# Swapping nanobody side chains against an OmpA/MotB protein

The surface this nanobody covers is mostly helical, with a short stretch of strand and a little loop at its edges. It mixes greasy side chains with charged ones, several of them arginines, and belongs to an OmpA/MotB protein from Marinobacter sp. ELB17.

Target sequence: MLADALKSFPDHLISIQGHSDSRSIAPALQSLYPTNWELSASRAASAVRVLREAGIDPSRMQAVGFADARPLVKEIDTVSRRKNRRIEVLLYPSQFKIKAYRPGGREPAR

Starting nanobody (VHH): QVQLQESGGGLVQAGGSLRLSCAASGSNIKFAEVGWYRQAPGKQREFVAISPNGRTAYAGSVKGRFTISRDNAKNTVYLQMNSLEPEDTAVYYCNVWYLSSEYWGQGTQVTVSA

Modelled complex:
Amino acid sequence: MLADALKSFPDHLISIQGHSDSRSIAPALQSLYPTNWELSASRAASAVRVLREAGIDPSRMQAVGFADARPLVKEIDTVSRRKNRRIEVLLYPSQFKIKAYRPGGREPAR
Amino acid sequence: QVQLQESGGGLVQAGGSLRLSCAASGSNIKFAEVGWYRQAPGKQREFVAISPNGRTAYAGSVKGRFTISRDNAKNTVYLQMNSLEPEDTAVYYCNVWYLSSEYWGQGTQVTVSA
């Protein structure tokens, strides 16, 4: 199970990254997902909810949508488009935390 | 392993109703994008209904006649089909996006006679 594997690396941060294929969102669906950005971000968020339910600490996770901006393969048929419709899970040690800029605030402690 | 099993298809006269069921295992549909698609003979598979996180959207040809719903306790997705027309004749497929993958059922035949 993916959740069991992620529990084996408790000191890692988890980026859940959603990707779509290049097709435009069908008009009937645009009230829910105006673009592939909303679609991919929403699917990443749903994956976070699954992992949270399975016991992954939510403070370790982030959900990111990339729309069709980072294709895995050139889209030439149904199979290639399916490869681009994906969730990628990136693990990196917590010591690689990105330092945030906070206007008017103090530098975060290390 | 996510598995989807549709049921409830059959032969019905125009104007009639059917309720399709899709029993899911290996997933928690509470956290899934669930939907229904259909494929008529000689045509491409087409979108019918989708329900991400309790919201819904429908193809224009079925809006007002079809209703997608789910029972999270039974881990089951439904499609209520009312006022059926011969043009609704197709194999209906349950579709689930769960975690990192998309899953499909084997399909159930719906035939609407004039």
């Amino acid at each position: 199970m993916l959740a069991d594997a992620l529990k084996s690396f408790p000191d890692h941060l988890i980026s859940i990254q959603g990707h779509s294929d290049s097709r435009s969102i069908a008009p009937a669906l645009q009230s829910l997902y105006p673009t592939n950005w909303e679609l991919s971000a929403s699917r990443a968020a749903s994956a976070v909810r699954v992992l949270r339910e399975a016991g992954i600490d939510p403070s370790r996770m982030q959900a990111v949508g990339f729309a069709d901006a980072r294709p895995l393969v050139k889209e030439i048929d149904t199979v290639s488009r399916r490869k681009n419709r994906r969730i990628e899970v990136l693990l990196y040690p917590s010591q690689f935390k990105i330092k945030a800029y906070r206007p008017g605030g103090r530098e975060p402690a290390r | 392993q996510v598995q989807l099993q549709e049921s409830g298809g059959g032969l019905v006269q125009a104007g009639g109703s059917l309720r399709l069921s899709c029993a899911a295992s290996g997933s928690n549909i509470k956290f899934a994008e669930v939907g229904w698609y259909r494929q008529a003979p000689g045509k491409q598979r087409e979108f019918v209904a989708i329900s991400p996180n309790g919201r819904t959207a429908y193809a224009g040809s079925v809006k007002g006649r079809f209703t997608i719903s789910r029972d999270n306790a039974k881990n089951t997705v439904y499609l209520q089909m009312n006022s059926l027309e011969p043009e609704d004749t197709a194999v209906y497929y349950c579709n689930v996006w769960y975690l990192s993958s998309e899953y499909w059922g084997q399909g159930t035949q719906v035939t609407v006679s004039a």

Every structure and outcome here is computed rather than measured, with gains and losses reflecting how a structure predictor rates each mutant's interface. Residues are numbered sequentially along each chain, without an antibody numbering scheme. Swaps are always in the binder, and each mutant is built on and compared with the current lead, initially the starting nanobody.

## S100R

Q: Binder Ser100, in CDR3, rests against Ile87 on a target strand. What does a long, charged arginine do here?

A: It makes no real difference in silico, and the lead stays. Arg100 touches the same isoleucine and finds no new partner for its charge.

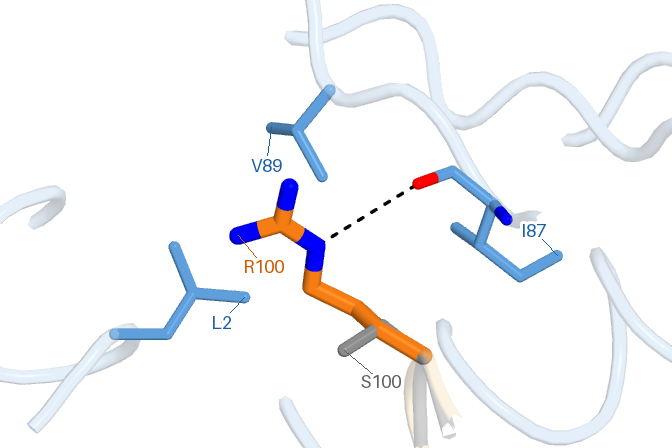
S100R near target Leu2, Ile87 and Val89, with the old side chain in gray, the new one in orange and target residues in blue. Here and below, any dashes link polar atoms that lie close in one sampled model; the text follows the consensus of the predictions, so the two can differ.

## S100A + S101D

Q: Binder Ser100 touches target Ile87, while Ser101 has no steady partner. How do alanine and aspartate fare in their places?

A: The pair underperforms in silico. Ala100 still meets Ile87 and Asp101 makes no lasting contact, so the contacts don't explain the loss, and neither swap can be singled out.

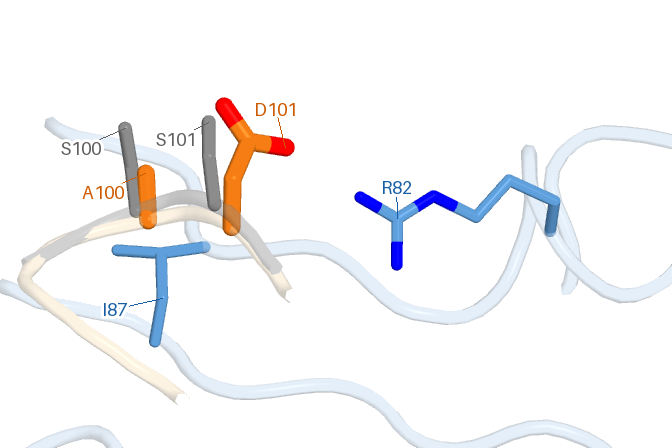
S100A + S101D, with target Arg82 and Ile87.

## L99Y

Q: Leu99 in CDR3 sits in a hydrophobic patch formed by target Leu2, Ala47, Val50 and Leu51. What happens with tyrosine?

A: This mutant outperforms the starting design in silico and becomes the current lead. Tyr99 has the same neighbors, but its broad ring probably covers them more fully than leucine does.

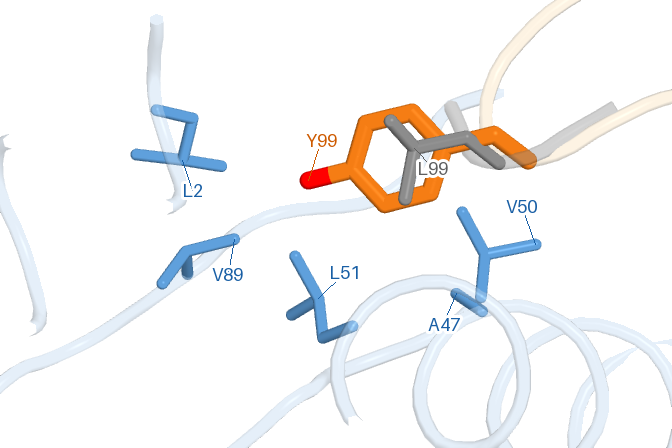
L99Y among target Leu2, Ala47, Val50, Leu51 and Val89.

## E33W

Q: Glu33 in CDR1 forms a hydrogen bond with target Tyr33 and a salt bridge with target Arg43. How does tryptophan compare?

A: It underperforms badly in silico, and the complex has no reliable predicted arrangement. A likely cause is that a bulky, neutral ring cannot replace the carboxylate that serves both partners.

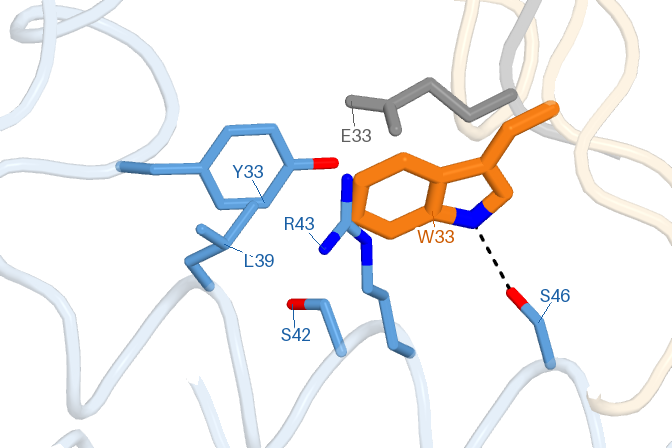
E33W, with target Tyr33, Leu39, Ser42, Arg43 and Ser46.

## F31S + E33P

Q: Phe31 in CDR1 lies against target Arg49, Val50 and Glu53, and binder Glu33 links target Tyr33 and Arg43. What comes of serine and proline at these positions?

A: The mutant underperforms by a wide margin in silico and cannot be placed on the target with confidence. It gives up a ring and an acid together, and proline also constrains the backbone, so the causes can't be separated.

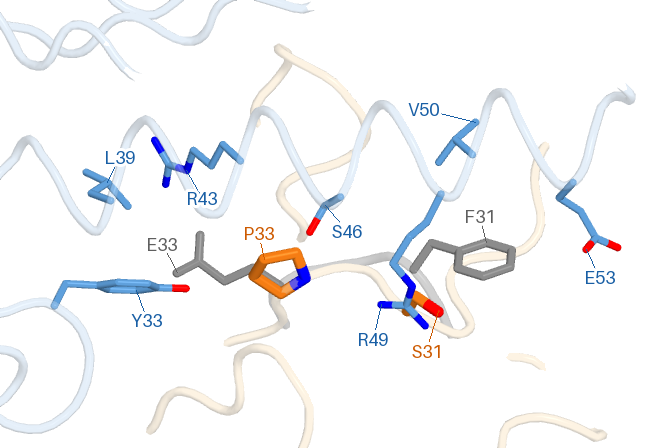
F31S + E33P laid onto the lead's pose, near target Tyr33, Arg43, Arg49, Val50 and Glu53.

## S100F

Q: Binder Ser100 contacts only Ile87 on the target. What about phenylalanine?

A: The result is a tie in silico, so the lead is unchanged. Phe100 reaches target Leu2, Ala47 and Val89 as well as Ile87, and binder Trp97 now touches Ile87 too. However, binder Tyr99 loses Leu2, which suggests that the neighboring rings partly compete for the same surface.

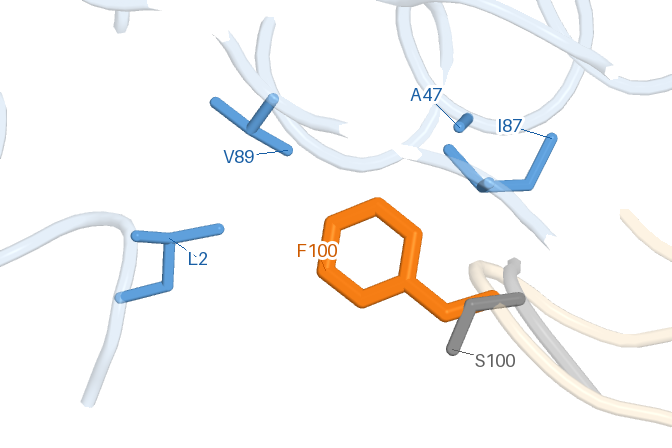
S100F beside target Leu2, Ala47, Ile87 and Val89.

## W97Y

Q: Trp97 in CDR3 lies against target Arg43 and Arg85. How does a smaller aromatic fare?

A: Tyrosine underperforms in silico. It keeps Arg43 but no longer reaches Arg85. Arginines stack well on aromatic rings, and tryptophan's larger face probably suits this spot better.

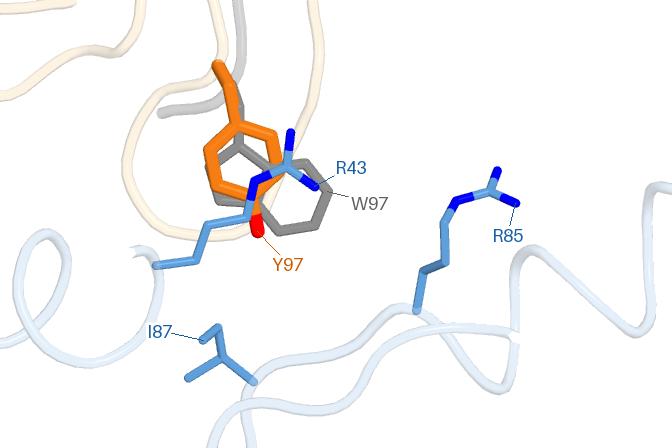
W97Y, with target Arg43, Arg85 and Ile87.

## F31M

Q: Binder Phe31 covers Arg49, Val50 and Glu53 on a target helix. What happens when methionine replaces the ring?

A: In silico, the mutant underperforms the current lead. Met31 retains those neighbors and even adds a backbone hydrogen bond to target Ser46. The contacts alone don't account for the drop, though a flat, rigid ring may fit the helix better than a flexible chain.

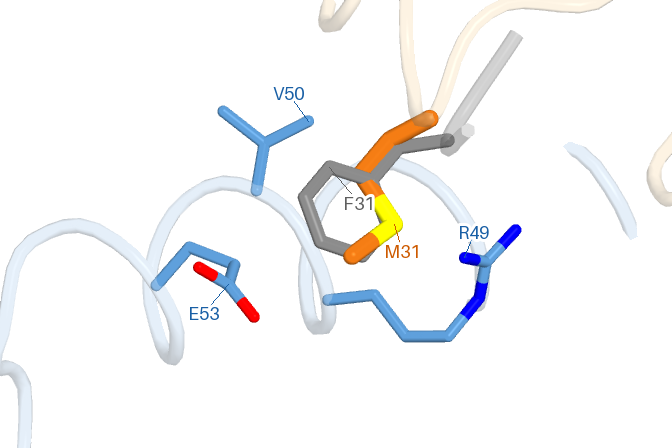
F31M against target Arg49, Val50 and Glu53.

## P52V

Q: Pro52 in CDR2 nestles against target Leu32 and Tyr33. What does valine do?

A: Valine outperforms proline in silico, and this mutant takes over as the current lead. Val52 only grazes those residues, while binder Glu33 gains packing against target Arg43. The benefit may be indirect, with the loss of proline letting nearby residues settle differently.

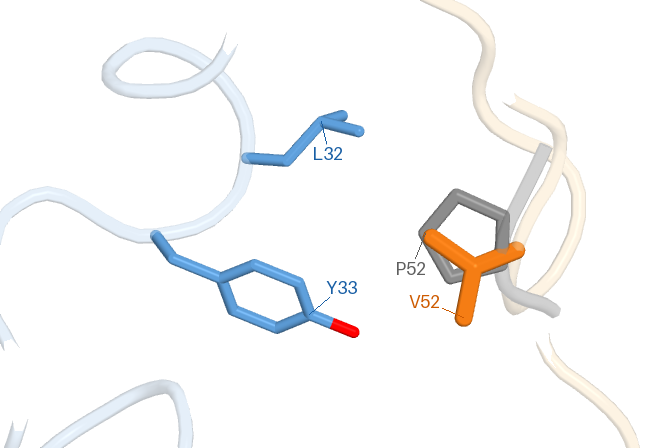
P52V next to target Leu32 and Tyr33.

## I50R + Y99F

Q: Ile50 in CDR2 touches target Leu29, and binder Tyr99 occupies the patch of target Leu2, Ala47, Val50 and Leu51. How do arginine at 50 and phenylalanine at 99 fare together?

A: The pair outperforms the current lead in silico, and both swaps are carried forward. Arg50 spans target Leu29 and Leu32, while binder Arg55 loses its packing on Leu32. Phe99 keeps the contacts that tyrosine made.

Arginine's long stem can pack against leucines, and dropping a hydroxyl may suit a greasy patch, but neither swap is tested alone. The gain comes even though Arg50 sits near the like charge of target Arg43.

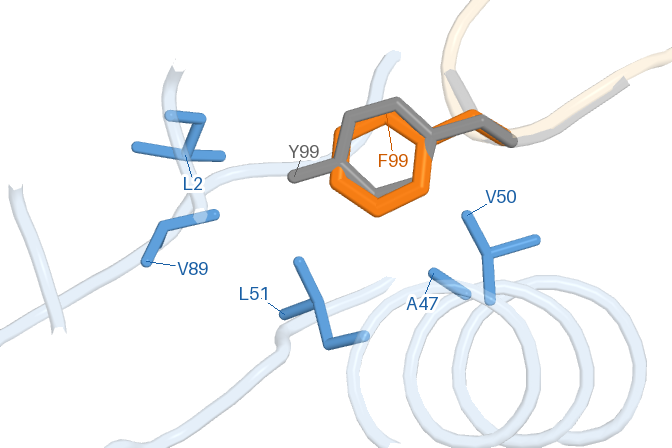
The Y99F swap among target Leu2, Ala47, Val50, Leu51 and Val89.

## R55E + W97D

Q: Arg55 in CDR2 now just brushes target Ser31 and Leu32, while binder Trp97 lies against target Arg43 and Arg85. What if both become acids?

A: The mutant underperforms heavily in silico. Glu55 skims Leu32 and Asp97 forms a salt bridge with Arg43, but binder Glu102 loses its bridge to Arg85. New contacts from binder Phe99 to target Ile87 and binder Ser100 to target Arg86 apparently fail to compensate.

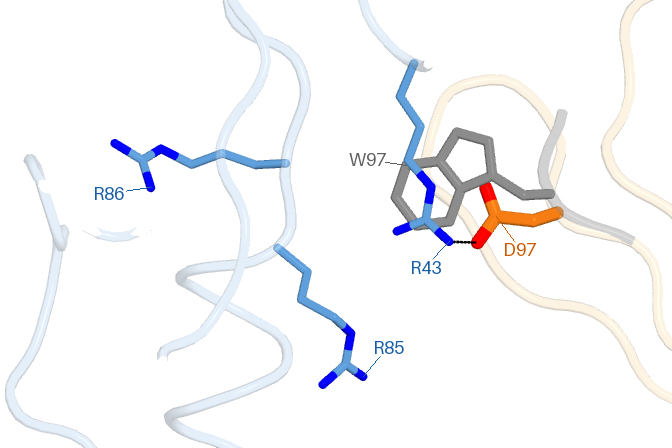
The W97D swap of this pair, with target Arg43, Arg85 and Arg86.

## W97D

Q: What does aspartate do on its own in place of binder Trp97, the neighbor of target Arg43 and Arg85?

A: It underperforms in silico, though less severely than the pair, suggesting that R55E adds a cost of its own there. Again Asp97 bridges to Arg43, binder Phe99 picks up target Ile87, and binder Glu102 lets go of Arg85. A matching charge seems a poor substitute for a large ring here.

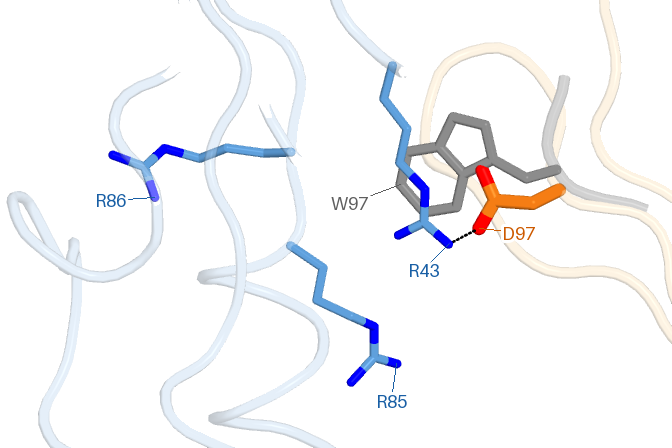
W97D alone, with target Arg43, Arg85 and Arg86.

## V52S

Q: In the current lead, binder Val52 rests on target Tyr33. How does a small, polar serine compare?

A: The two come out about level in silico, and valine stays. Ser52 touches the tyrosine and hydrogen-bonds to it, but binder Glu33 loses its own bond to that residue. One hydrogen bond appears simply to replace another.

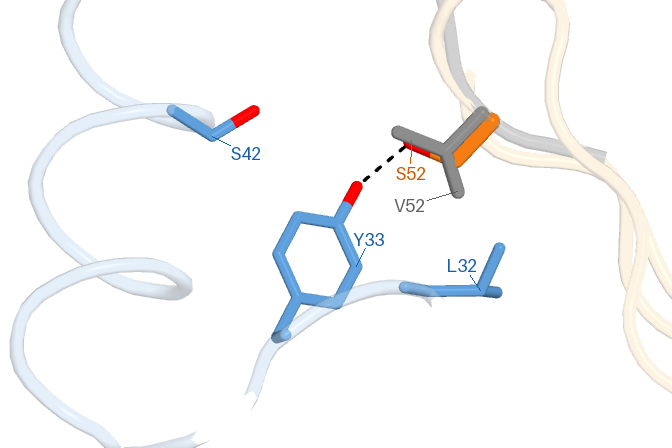
V52S near target Leu32, Tyr33 and Ser42.

## K30W

Q: Lys30 in CDR1 makes only glancing contact with target Arg49. What happens with tryptophan?

A: This swap underperforms in silico. Trp30 leans on target Glu53, and binder Phe31 gains a backbone hydrogen bond to target Ser46. These added contacts leave the loss unexplained.

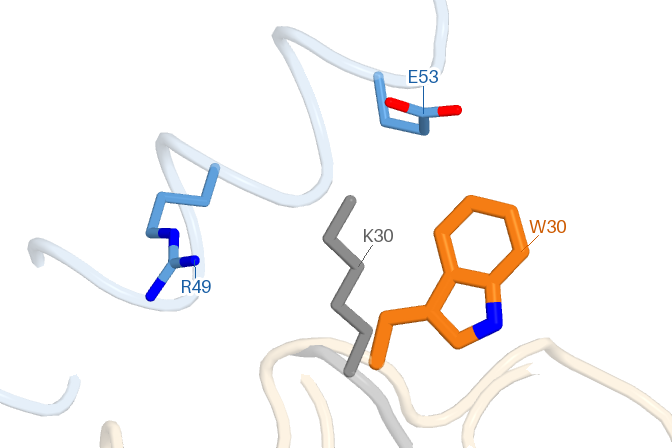
K30W beside target Arg49 and Glu53.

## E33V

Q: Binder Glu33 packs against target Tyr33 and Arg43, hydrogen-bonding to the first and pairing charges with the second. How does a compact valine fare?

A: It underperforms drastically in silico, leaving no trustworthy binding geometry. Since small and large replacements both fare so poorly, the missing carboxylate is a likelier explanation than bulk alone.

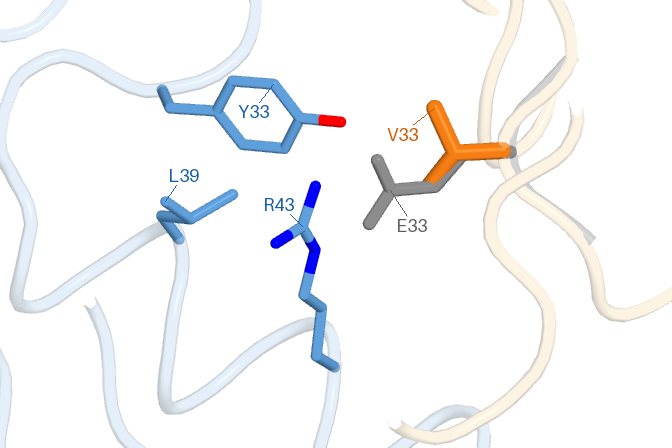
E33V laid onto the lead's pose, with target Tyr33, Leu39 and Arg43.

## K30Y + F99V

Q: Binder Lys30 grazes target Arg49, and binder Phe99 covers target Leu2, Ala47, Val50 and Leu51. What do tyrosine at 30 and valine at 99 do?

A: Together they underperform by a long way in silico. Tyr30 has no steady partner, and Val99 reaches only Val50. Uncovering the hydrophobic patch is a plausible cause, but K30Y may contribute too.

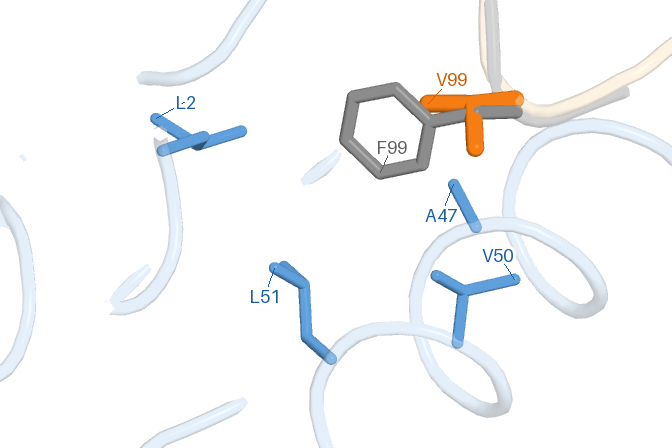
The F99V swap, with target Leu2, Ala47, Val50 and Leu51.

## S100N

Q: What does asparagine do in place of binder Ser100, beside target Ile87?

A: Little changes in silico, and serine is kept. Asn100 still touches Ile87, while binder Trp97 slips off target Arg85. That contact by itself therefore seems unlikely to explain all of tryptophan's value.

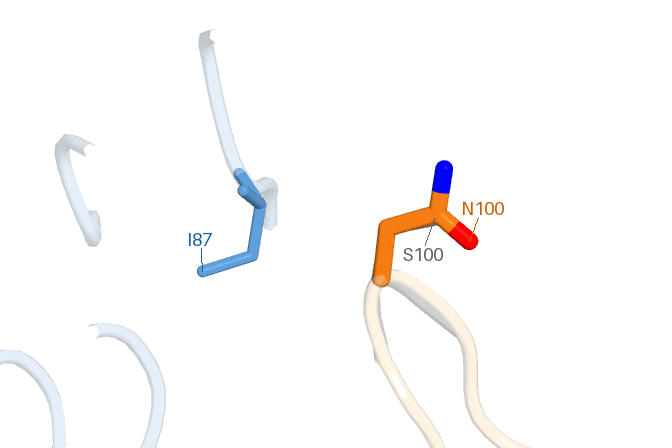
S100N next to target Ile87.

## T56Q + W97Q

Q: Thr56 in CDR2 lightly touches target Ser31 and Leu32, and binder Trp97 meets target Arg43 and Arg85. How does glutamine fare at both?

A: In silico, the mutant underperforms sharply. Gln56 skims Leu32 and Gln97 keeps only Arg43. Binder Tyr98 loses target Val50, and binder Phe99 trades target Leu2 and Leu51 for Ser46.

Binder Lys30 gains a salt bridge to target Glu53, and binder Arg55 returns to Leu32, but that is evidently not enough. Removing tryptophan may unsettle CDR3, although the effect of T56Q can't be separated out.

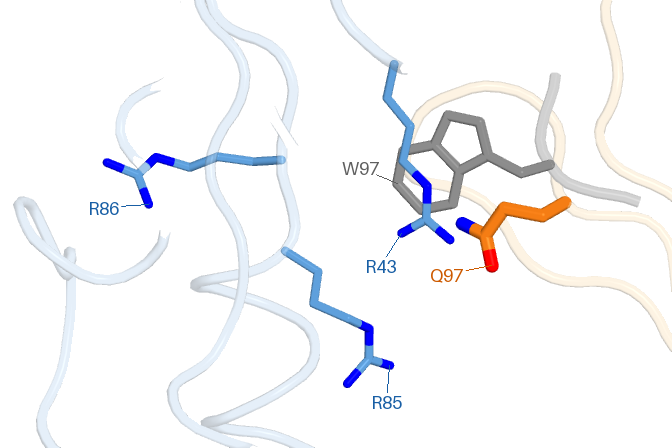
The W97Q swap, with target Arg43, Arg85 and Arg86.

## F31Y

Q: Binder Phe31 lies across target Arg49, Val50 and Glu53. What does adding a hydroxyl to its ring do?

A: The mutant roughly matches the current lead in silico and does not replace it. Tyr31 keeps the packing and adds a hydrogen bond to Glu53. Given the methionine result, the ring probably matters more than the extra bond.

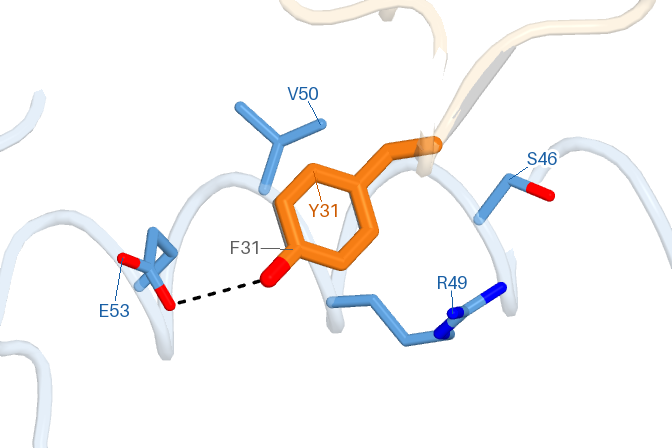
F31Y, with target Ser46, Arg49, Val50 and Glu53.

## The final design

The best design is the lead that emerges from I50R + Y99F. Relative to the starting nanobody it carries I50R + P52V + L99F, and it outperforms that design by a large margin in silico, with a confidently predicted interface.

Final sequence: QVQLQESGGGLVQAGGSLRLSCAASGSNIKFAEVGWYRQAPGKQREFVARSVNGRTAYAGSVKGRFTISRDNAKNTVYLQMNSLEPEDTAVYYCNVWYFSSEYWGQGTQVTVSA

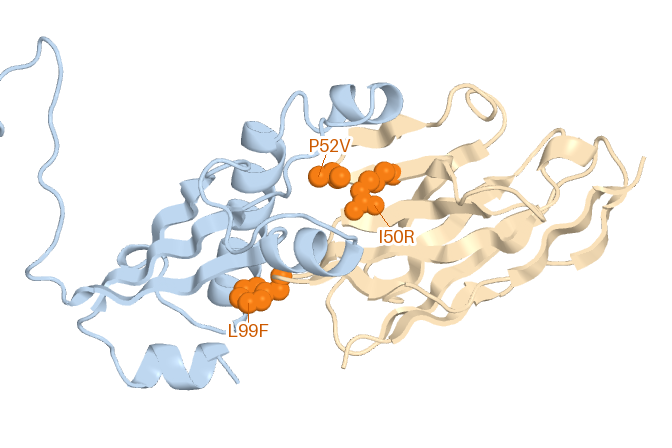
The whole final complex, with the target in pale blue, the binder in pale orange and side chains that differ from the start as orange spheres.

## What this target wants from a binder

The predictions favor an acid and a set of aromatic rings. Binder Glu33 pairs with target Arg43 and Tyr33, and every mutant lacking it loses a dependable pose. Position 97 prefers tryptophan beside target Arg43 and Arg85. Position 99 does best with a ring over target Leu2, Ala47, Val50 and Leu51, and position 31 takes phenylalanine or tyrosine against target Arg49, Val50 and Glu53.

Around target Leu29, Leu32 and Tyr33, the favored design uses binder Arg50, whose individual contribution is unknown, and valine at 52, where serine does about as well. Binder Phe47, Asn53, Ala57, Tyr98 and Glu102 also make modelled contacts but are never varied. Position 100 accepts serine, arginine, phenylalanine or asparagine with little predicted change.

The predictions argue against replacing Glu33, shrinking Trp97, putting methionine at 31 or putting tryptophan at 30. A small side chain at 99 is also suspect, though it is tested only in a pair. Above all, they discourage giving up a well-placed ring for a new hydrogen bond or salt bridge.